Design review of a nanobody against a UspA domain protein

The starting design is a nanobody that lays its CDR3 loop along a beta strand of the target, a UspA domain protein, while CDR1 and CDR2 cover a largely hydrophobic patch between that strand and a helix. All structures and binding outcomes here are computed predictions, and none comes from an experiment.

Target sequence: MQNILVGYDGSPSARHAVTFAVDLARRFDARLHVLVVARAPDWGAIELERREMVDYELRHANEVLDEVKARLASSNEYPAFDLVIGQPAKEIVLYAEQHDIDHLVVGHRGHTPFDRWLIGSVARQVLAYAPCAVTIVRDPSTMKKRQAKSGQHAADERPLV

Starting design: QVQLQESGGGLVQAGGSLRLSCAASGGTYILLTLAWFRQAPGKAREFAAGISLLDGSTDYEDSVKGRFTISRDNAKNTMYLQMNSLKPEDTAVYYCAATRRASTTDSRAPSFYDYWGKGTQVTVSS

Folding the sequences together gives this model.
Amino acid sequence: MQNILVGYDGSPSARHAVTFAVDLARRFDARLHVLVVARAPDWGAIELERREMVDYELRHANEVLDEVKARLASSNEYPAFDLVIGQPAKEIVLYAEQHDIDHLVVGHRGHTPFDRWLIGSVARQVLAYAPCAVTIVRDPSTMKKRQAKSGQHAADERPLV
Amino acid sequence: QVQLQESGGGLVQAGGSLRLSCAASGGTYILLTLAWFRQAPGKAREFAAGISLLDGSTDYEDSVKGRFTISRDNAKNTMYLQMNSLKPEDTAVYYCAATRRASTTDSRAPSFYDYWGKGTQVTVSS
Repeated sequence: MQNILVGYDGSPSARHAVTFAVDLARRFDARLHVLVVARAPDWGAIELERREMVDYELRHANEVLDEVKARLASSNEYPAFDLVIGQPAKEIVLYAEQHDIDHLVVGHRGHTPFDRWLIGSVARQVLAYAPCAVTIVRDPSTMKKRQAKSGQHAADERPLV
Repeated sequence: QVQLQESGGGLVQAGGSLRLSCAASGGTYILLTLAWFRQAPGKAREFAAGISLLDGSTDYEDSVKGRFTISRDNAKNTMYLQMNSLKPEDTAVYYCAATRRASTTDSRAPSFYDYWGKGTQVTVSS
């Protein structure tokens, strides 16, 4: 294992994904790559609206990138940091192909709250198209909160996938 | 959709100066990094200078550092390469390149760039 990629969007599960990827890279003495994707606008928008939407997404993505750079500044091995404008899963897979990534790490879902039974669209698409092994990381606070409520009435449940 | 057009090439004597321009059009709001590459006869295309549109930082190949200056006109989507103290070794076709990417490590590789101009010839005579 020489090159590990983590996709990062600032969401709780992605924050845990970064922590996992840092530890994995340290244990294997691997290069860590951090990719932030500024979402490109969907089809159907006029040129001015597309420009404004990209400016908004880029500003947000740059804030996310600055946050993760600061959080990892004390790491023994400084990661490669990249930002790209595009579609998250597609850009993650393309990066992995272009940089000989041998392990991909992504969060279970992005910023949108979801039922714990569902995998987010980015994670699903990465699993479908990744050129290497993939680890999907959950936000453990979601599992602890759910297990605490269940513990009044039932035995512990295993985490999904 | 993004198109790049170089201008400003030509013939100049050693020690002289030229200023190259790269005009970008068509969906340019998706661009995060711009660069100049050059290709001498019989050689591979190599990085000369780059600029990040994200933070304005610049990068120069060692052989041109201190002689070449990359800059950008914020209003016109135009990048410039000011080339001073030109040497015969600077003779090459110069290419403008652009990408939707910003990277801390990989911006010198030709494969990093999505869009390319057709090139402009710079010839430096002895």

Numbering runs sequentially along each chain, without an antibody scheme. Binder Arg100, Ala102 and Thr104 form backbone hydrogen bonds with target Ile85, Leu83 and Phe81, respectively. Binder Ile30, Leu32 and Leu54 gather around target Leu58, Leu83 and Ile85, and binder Tyr29 leans on the helix.

The mutant combining Thr28 to Tyr, Tyr29 to Pro and Ala102 to Tyr is predicted to bind better than the start. Pro29 gives up contacts with target Glu47, Arg50, Arg51 and Val54, but binder Tyr28 picks up Arg50 and binder Ile30 reaches Val54. Tyr102 keeps the backbone bond, sets its ring against target Leu65 and Leu83, and hydrogen bonds to Lys69. That added contact plausibly helps, though no swap is isolated. This mutant becomes the reference, the best design so far and the basis for further swaps.

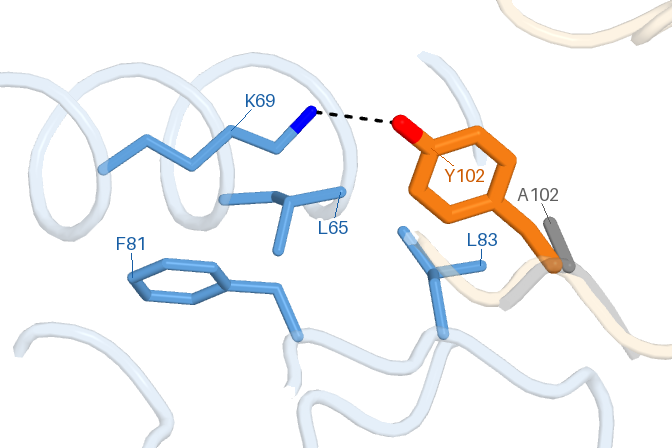
Ala102 to Tyr near target Leu65, Lys69 and Leu83, with the old side chain gray, the new one orange and target residues blue. Only one of the repeated predictions is pictured each time, with dashes for its possible hydrogen bonds; the text goes by what most predictions agree on, which may be fewer bonds.

Taken alone, Leu32 to Thr is expected to bind far less tightly than the reference. Leucine spans target Leu58 and Ile85, whereas the shorter, more polar threonine reaches only Ile85, probably leaving the patch poorly covered. Binder Tyr28 also loses target Arg50.

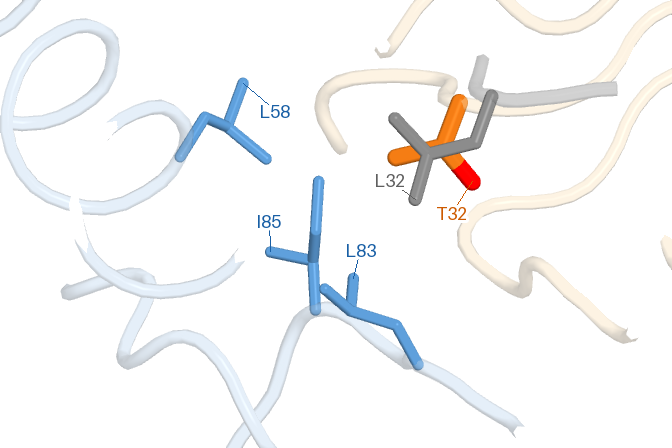
Leu32 to Thr beside target Leu58, Leu83 and Ile85.

With Ile30 to Met and Tyr102 to Ala, the nanobody is modelled to associate far less readily. Methionine retains the contacts with target Val54 and Ile85. Alanine keeps only the backbone bond, shedding the side-chain contacts with target Leu65, Leu83 and Lys69, and binder Thr105 leaves target Ala80. The missing tyrosine is the likelier cause.

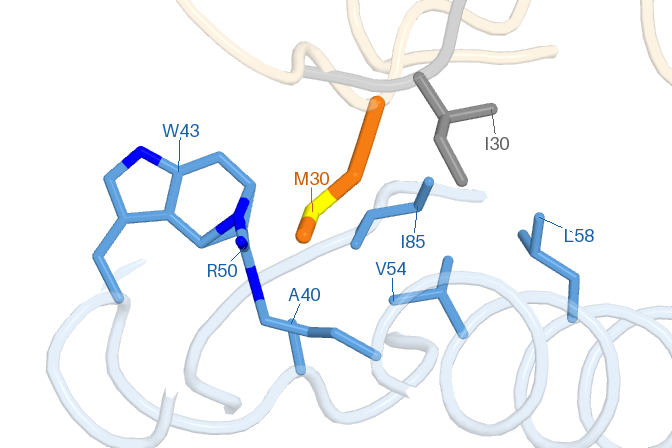
Ile30 to Met near target Val54, Leu58 and Ile85.

The predicted interaction benefits from Ile30 to Tyr together with Arg100 to Asp. Tyr30 still touches target Val54 and Ile85, and adds packing and hydrogen bonds at Asp55 and Arg51, bonding to the latter's backbone. Asp100 only grazes target Ile85, giving up a hydrogen bond there, contact with Val84 and a salt bridge to Glu91. Binder Arg101 also loses its bond to target Gln98. The tyrosine may outweigh these losses, but the contributions cannot be separated. Both swaps enter the reference.

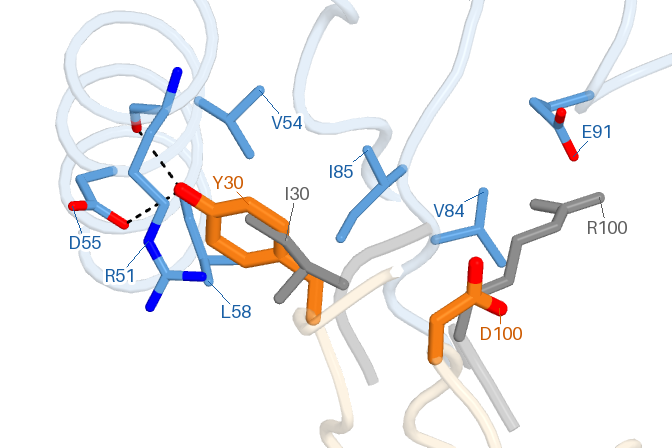
Ile30 to Tyr and Arg100 to Asp among target Arg51, Asp55, Ile85 and Glu91.

Ser111 to Asn appears to have essentially no effect on predicted binding. Neither residue makes lasting contact with the target from this CDR3 position, and the reference keeps serine.

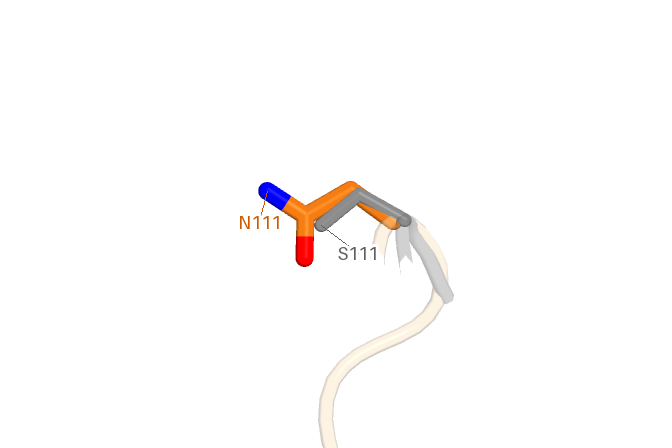
Ser111 to Asn, with no target residue close enough to draw.

With Thr104 to Lys and Asp106 to Glu, the modelled grip loosens sharply. In the reference, Thr104 rests against target Phe81 and pairs with its backbone, while Asp106 hydrogen bonds to target His99 near the like-charged Asp82. Longer side chains may disturb this arrangement, but the mutant cannot be placed reliably, so its contacts are unknown.

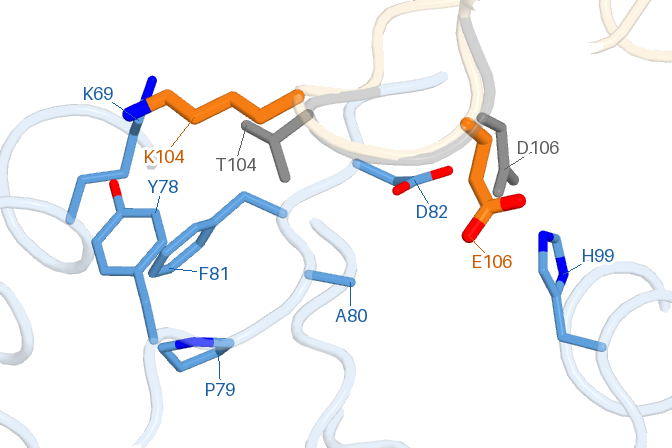
Thr104 to Lys and Asp106 to Glu, overlaid on the earlier pose near target Phe81, Asp82 and His99.

Leu32 to Phe with Tyr102 to Arg is judged far worse in computed binding and yields no dependable pose. Phenylalanine may crowd target Leu58 and Ile85, and arginine would bring positive charge toward target Lys69, the tyrosine's partner. Either could be responsible.

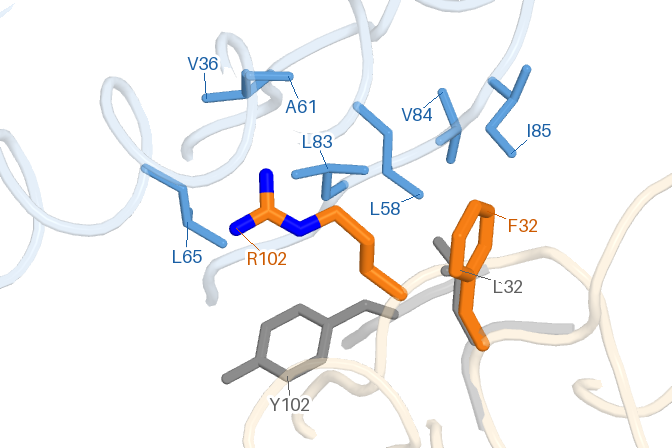
Leu32 to Phe and Tyr102 to Arg, overlaid on the earlier pose near target Leu58, Leu65 and Leu83.

A mutant carrying Tyr30 to Phe and Thr104 to Arg is expected to bind far less tightly, and its placement is uncertain. Phenylalanine lacks the hydroxyl for bonding to target Asp55, while arginine puts a long, charged chain beside target Phe81. The paired swaps leave the hydroxyl's own value unresolved.

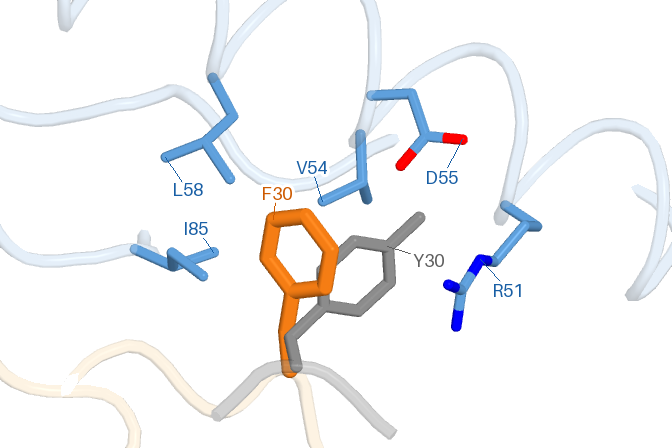
Tyr30 to Phe, overlaid on the earlier pose near target Arg51, Val54 and Asp55.

After Tyr28 to Trp, Arg101 to Gly and Thr105 to Phe, the nanobody is predicted to associate far less readily, with no clear binding position. Tyr28 has no stable contact in this reference, whereas Arg101 touches target Val84 and Thr105 touches target Ala80. Glycine might slacken the loop, or either new ring might fit poorly.

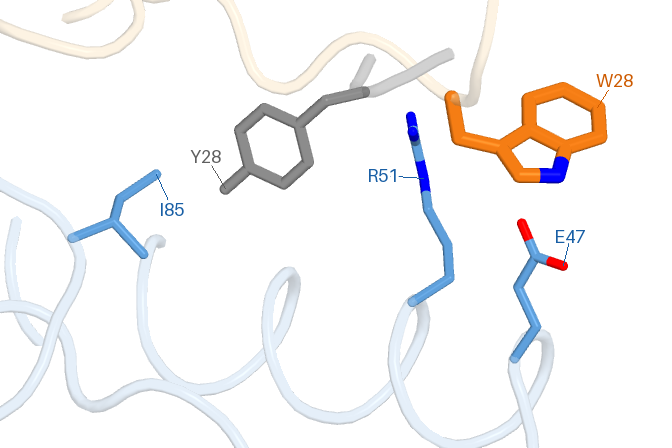
Tyr28 to Trp, overlaid on the earlier pose near target Glu47, Arg51 and Ile85.

The computed interaction suffers greatly from Arg108 to Gly, and the pose becomes unreliable. Arg108 has no steady partner on the target, so the contacts do not explain this. Perhaps it helps CDR3 hold its shape.

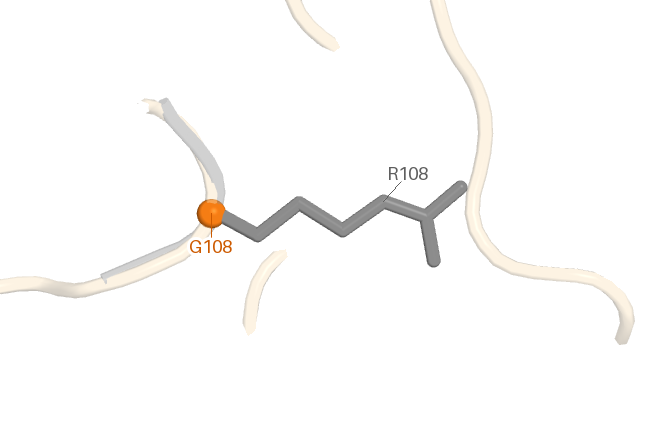
Arg108 to Gly, overlaid on the earlier pose with no target residue close enough to draw.

Swapping binder Asp55 to Ser, Ser103 to Arg and Asp106 to Ser appears to impair predicted binding severely, leaving no trustworthy pose. The CDR2 aspartate makes no regular contact, but Ser103 and Asp106 hydrogen bond to target Asp82 and His99, respectively. Arginine might seem a good match for that acidic partner, yet its size may not suit the site.

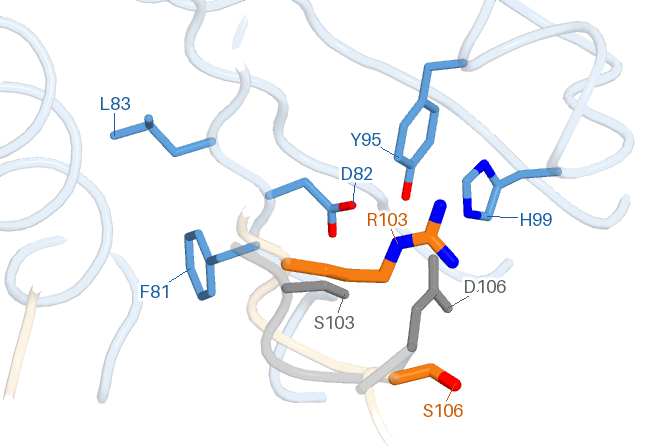
Ser103 to Arg and Asp106 to Ser, overlaid on the earlier pose near target Asp82, Tyr95 and His99.

With Asp114 to Lys, the modelled grip tightens. Neither residue steadily touches the target, so direct contacts offer no explanation. The charge reversal may act on CDR3 shape or through longer-range electrostatics. Lys114 joins the reference, in which binder Tyr30 now holds only its packing against target Arg51 and Val54.

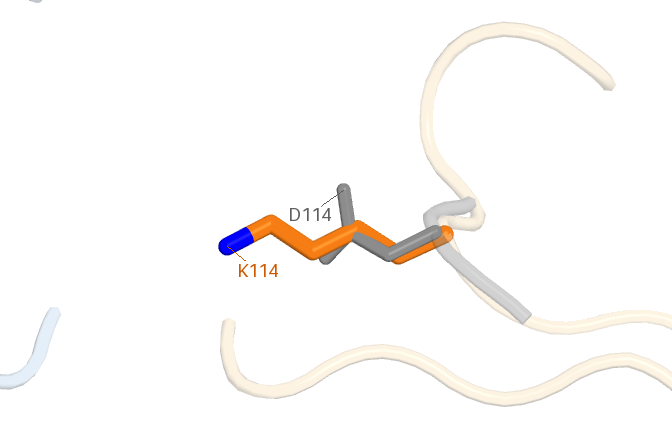
Asp114 to Lys, with no target residue close enough to draw.

The combination of Tyr30 to Arg, Tyr102 to Asn and Thr104 to Asp is judged far worse in predicted binding and cannot be positioned with confidence. It removes both rings that lie against the target. It may also set like charges together, Arg30 near target Arg51 and Asp104 near target Asp82.

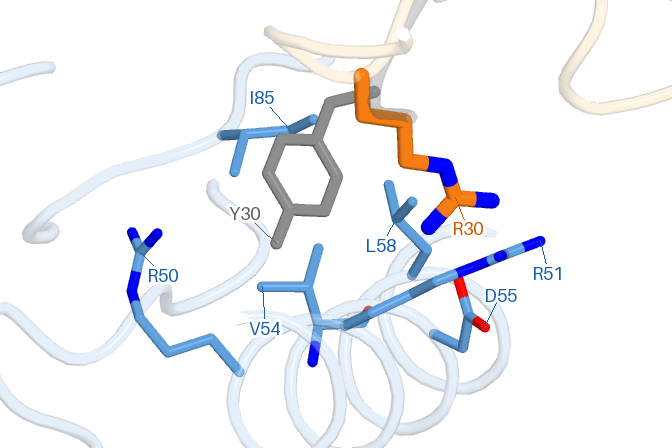
Tyr30 to Arg, overlaid on the earlier pose near target Arg50, Arg51 and Asp55.

Changing Tyr30 to Ile and Tyr102 to Ala is expected to make binding far less tight, and the resulting pose is doubtful. These are the starting residues, and they probably cover too little of the surface around target Arg51 and Leu65, where the tyrosines sit.

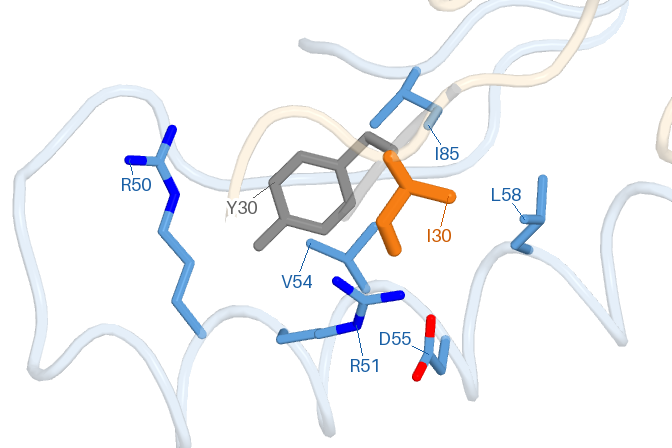
Tyr30 to Ile near target Arg51, Val54 and Ile85.

The mutant with Gly27 to Ala, Leu32 to Ala and Ser103 to Gly is computed to associate far less readily, without a convincing pose. Gly27 has no lasting target contact. The likelier costs are Leu32's cover of target Leu58 and Ile85 and Ser103's bond to target Asp82.

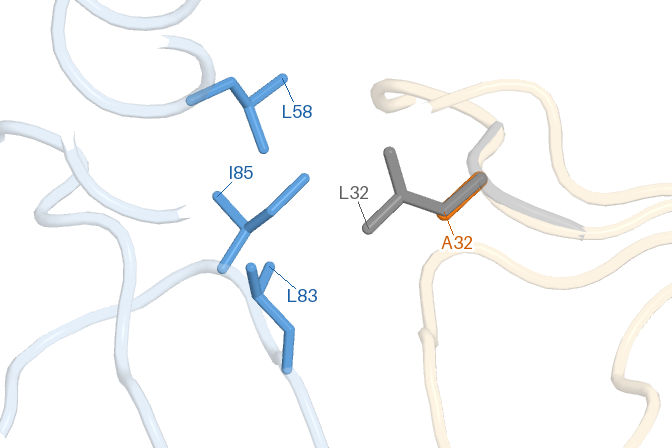
Leu32 to Ala, overlaid on the earlier pose near target Leu58, Leu83 and Ile85.

Under Leu32 to Tyr and Ser103 to Asn, the predicted interaction suffers badly and the new contacts are uncertain. Tyrosine may be too bulky for leucine's place by target Leu58 and Ile85, and asparagine may not reproduce serine's bond to target Asp82.

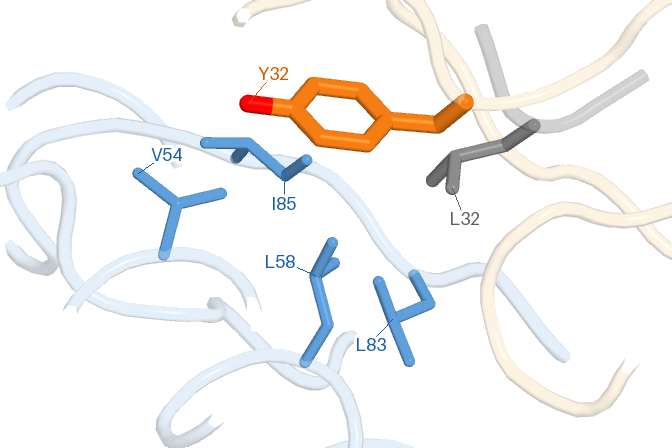
Leu32 to Tyr beside target Val54, Leu58, Leu83 and Ile85.

Asp100 to Tyr appears to impair modelled binding greatly. Aspartate only brushes target Ile85, and the ring merely skims Leu83, Val84 and Ile85, while binder Tyr102 loses contact with target Asp82. The loop may shift, but these small changes hardly explain so large a loss.

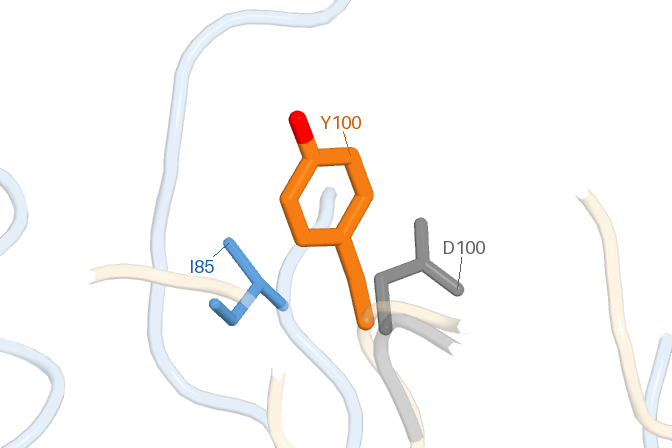
Asp100 to Tyr beside target Ile85.

With Tyr102 to Asp, the predicted grip loosens drastically and no reliable pose emerges. Tyrosine lies against target Leu65, Asp82 and Leu83 and bonds to Lys69. Aspartate could in principle pair with that lysine, but it cannot cover the leucines and may be repelled by target Asp82. This single swap suggests that the ring matters.

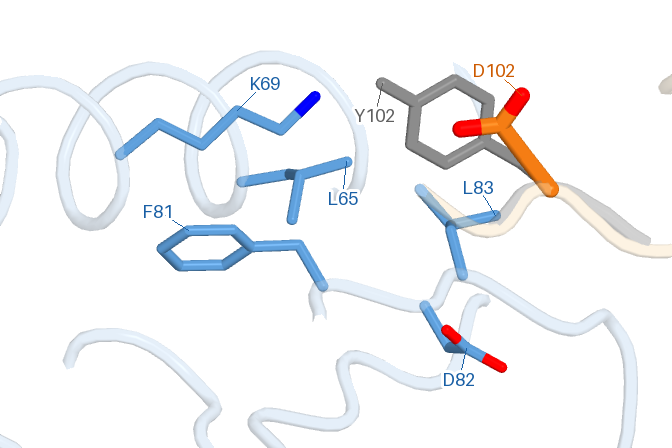
Tyr102 to Asp among target Leu65, Lys69, Asp82 and Leu83.

The best design overall carries Thr28 to Tyr, Tyr29 to Pro, Ile30 to Tyr, Arg100 to Asp, Ala102 to Tyr and Asp114 to Lys. It is predicted to bind far better than the start, and its interface is modelled with confidence.

Final design: QVQLQESGGGLVQAGGSLRLSCAASGGYPYLLTLAWFRQAPGKAREFAAGISLLDGSTDYEDSVKGRFTISRDNAKNTMYLQMNSLKPEDTAVYYCAATDRYSTTDSRAPSFYKYWGKGTQVTVSS

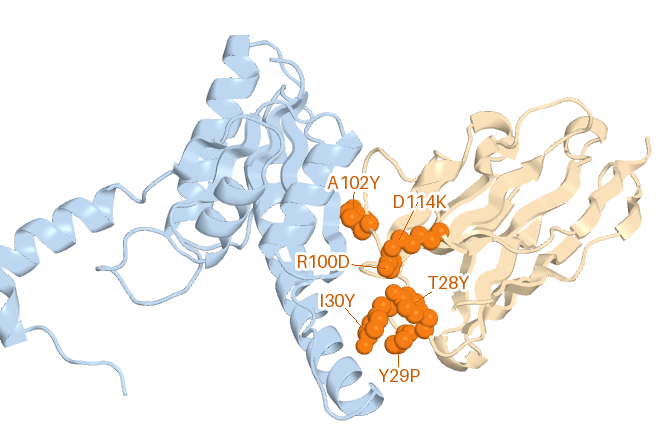
The whole final complex, with the target pale blue, the binder pale orange and side chains that differ from the start as orange spheres.

Against this target, the predictions favor a CDR3 whose backbone pairs with target Leu83 and Phe81 through binder positions 102 and 104. Tyrosine suits 102, offering a ring to target Leu65 and Leu83 and a hydroxyl to Lys69. Around it, Arg101 and Thr105 supply packing, and the short, polar Ser103, Thr104 and Asp106 supply hydrogen bonds, although these residues are only ever replaced in combination with other swaps. Over the hydrophobic patch, the predictions favor a medium-sized aliphatic side chain, leucine, at binder position 32, alongside the untested Leu54, with tyrosine at 30 against target Arg51 and Val54.

The predictions argue against shrinking Leu32, replacing Tyr102 or putting tyrosine at 100 and, less conclusively, against rings at 32 or charges at 103 and 104. They also prefer arginine to glycine at 108 and lysine to aspartate at 114, so CDR3 residues deserve care even where they make no steady contact with the target.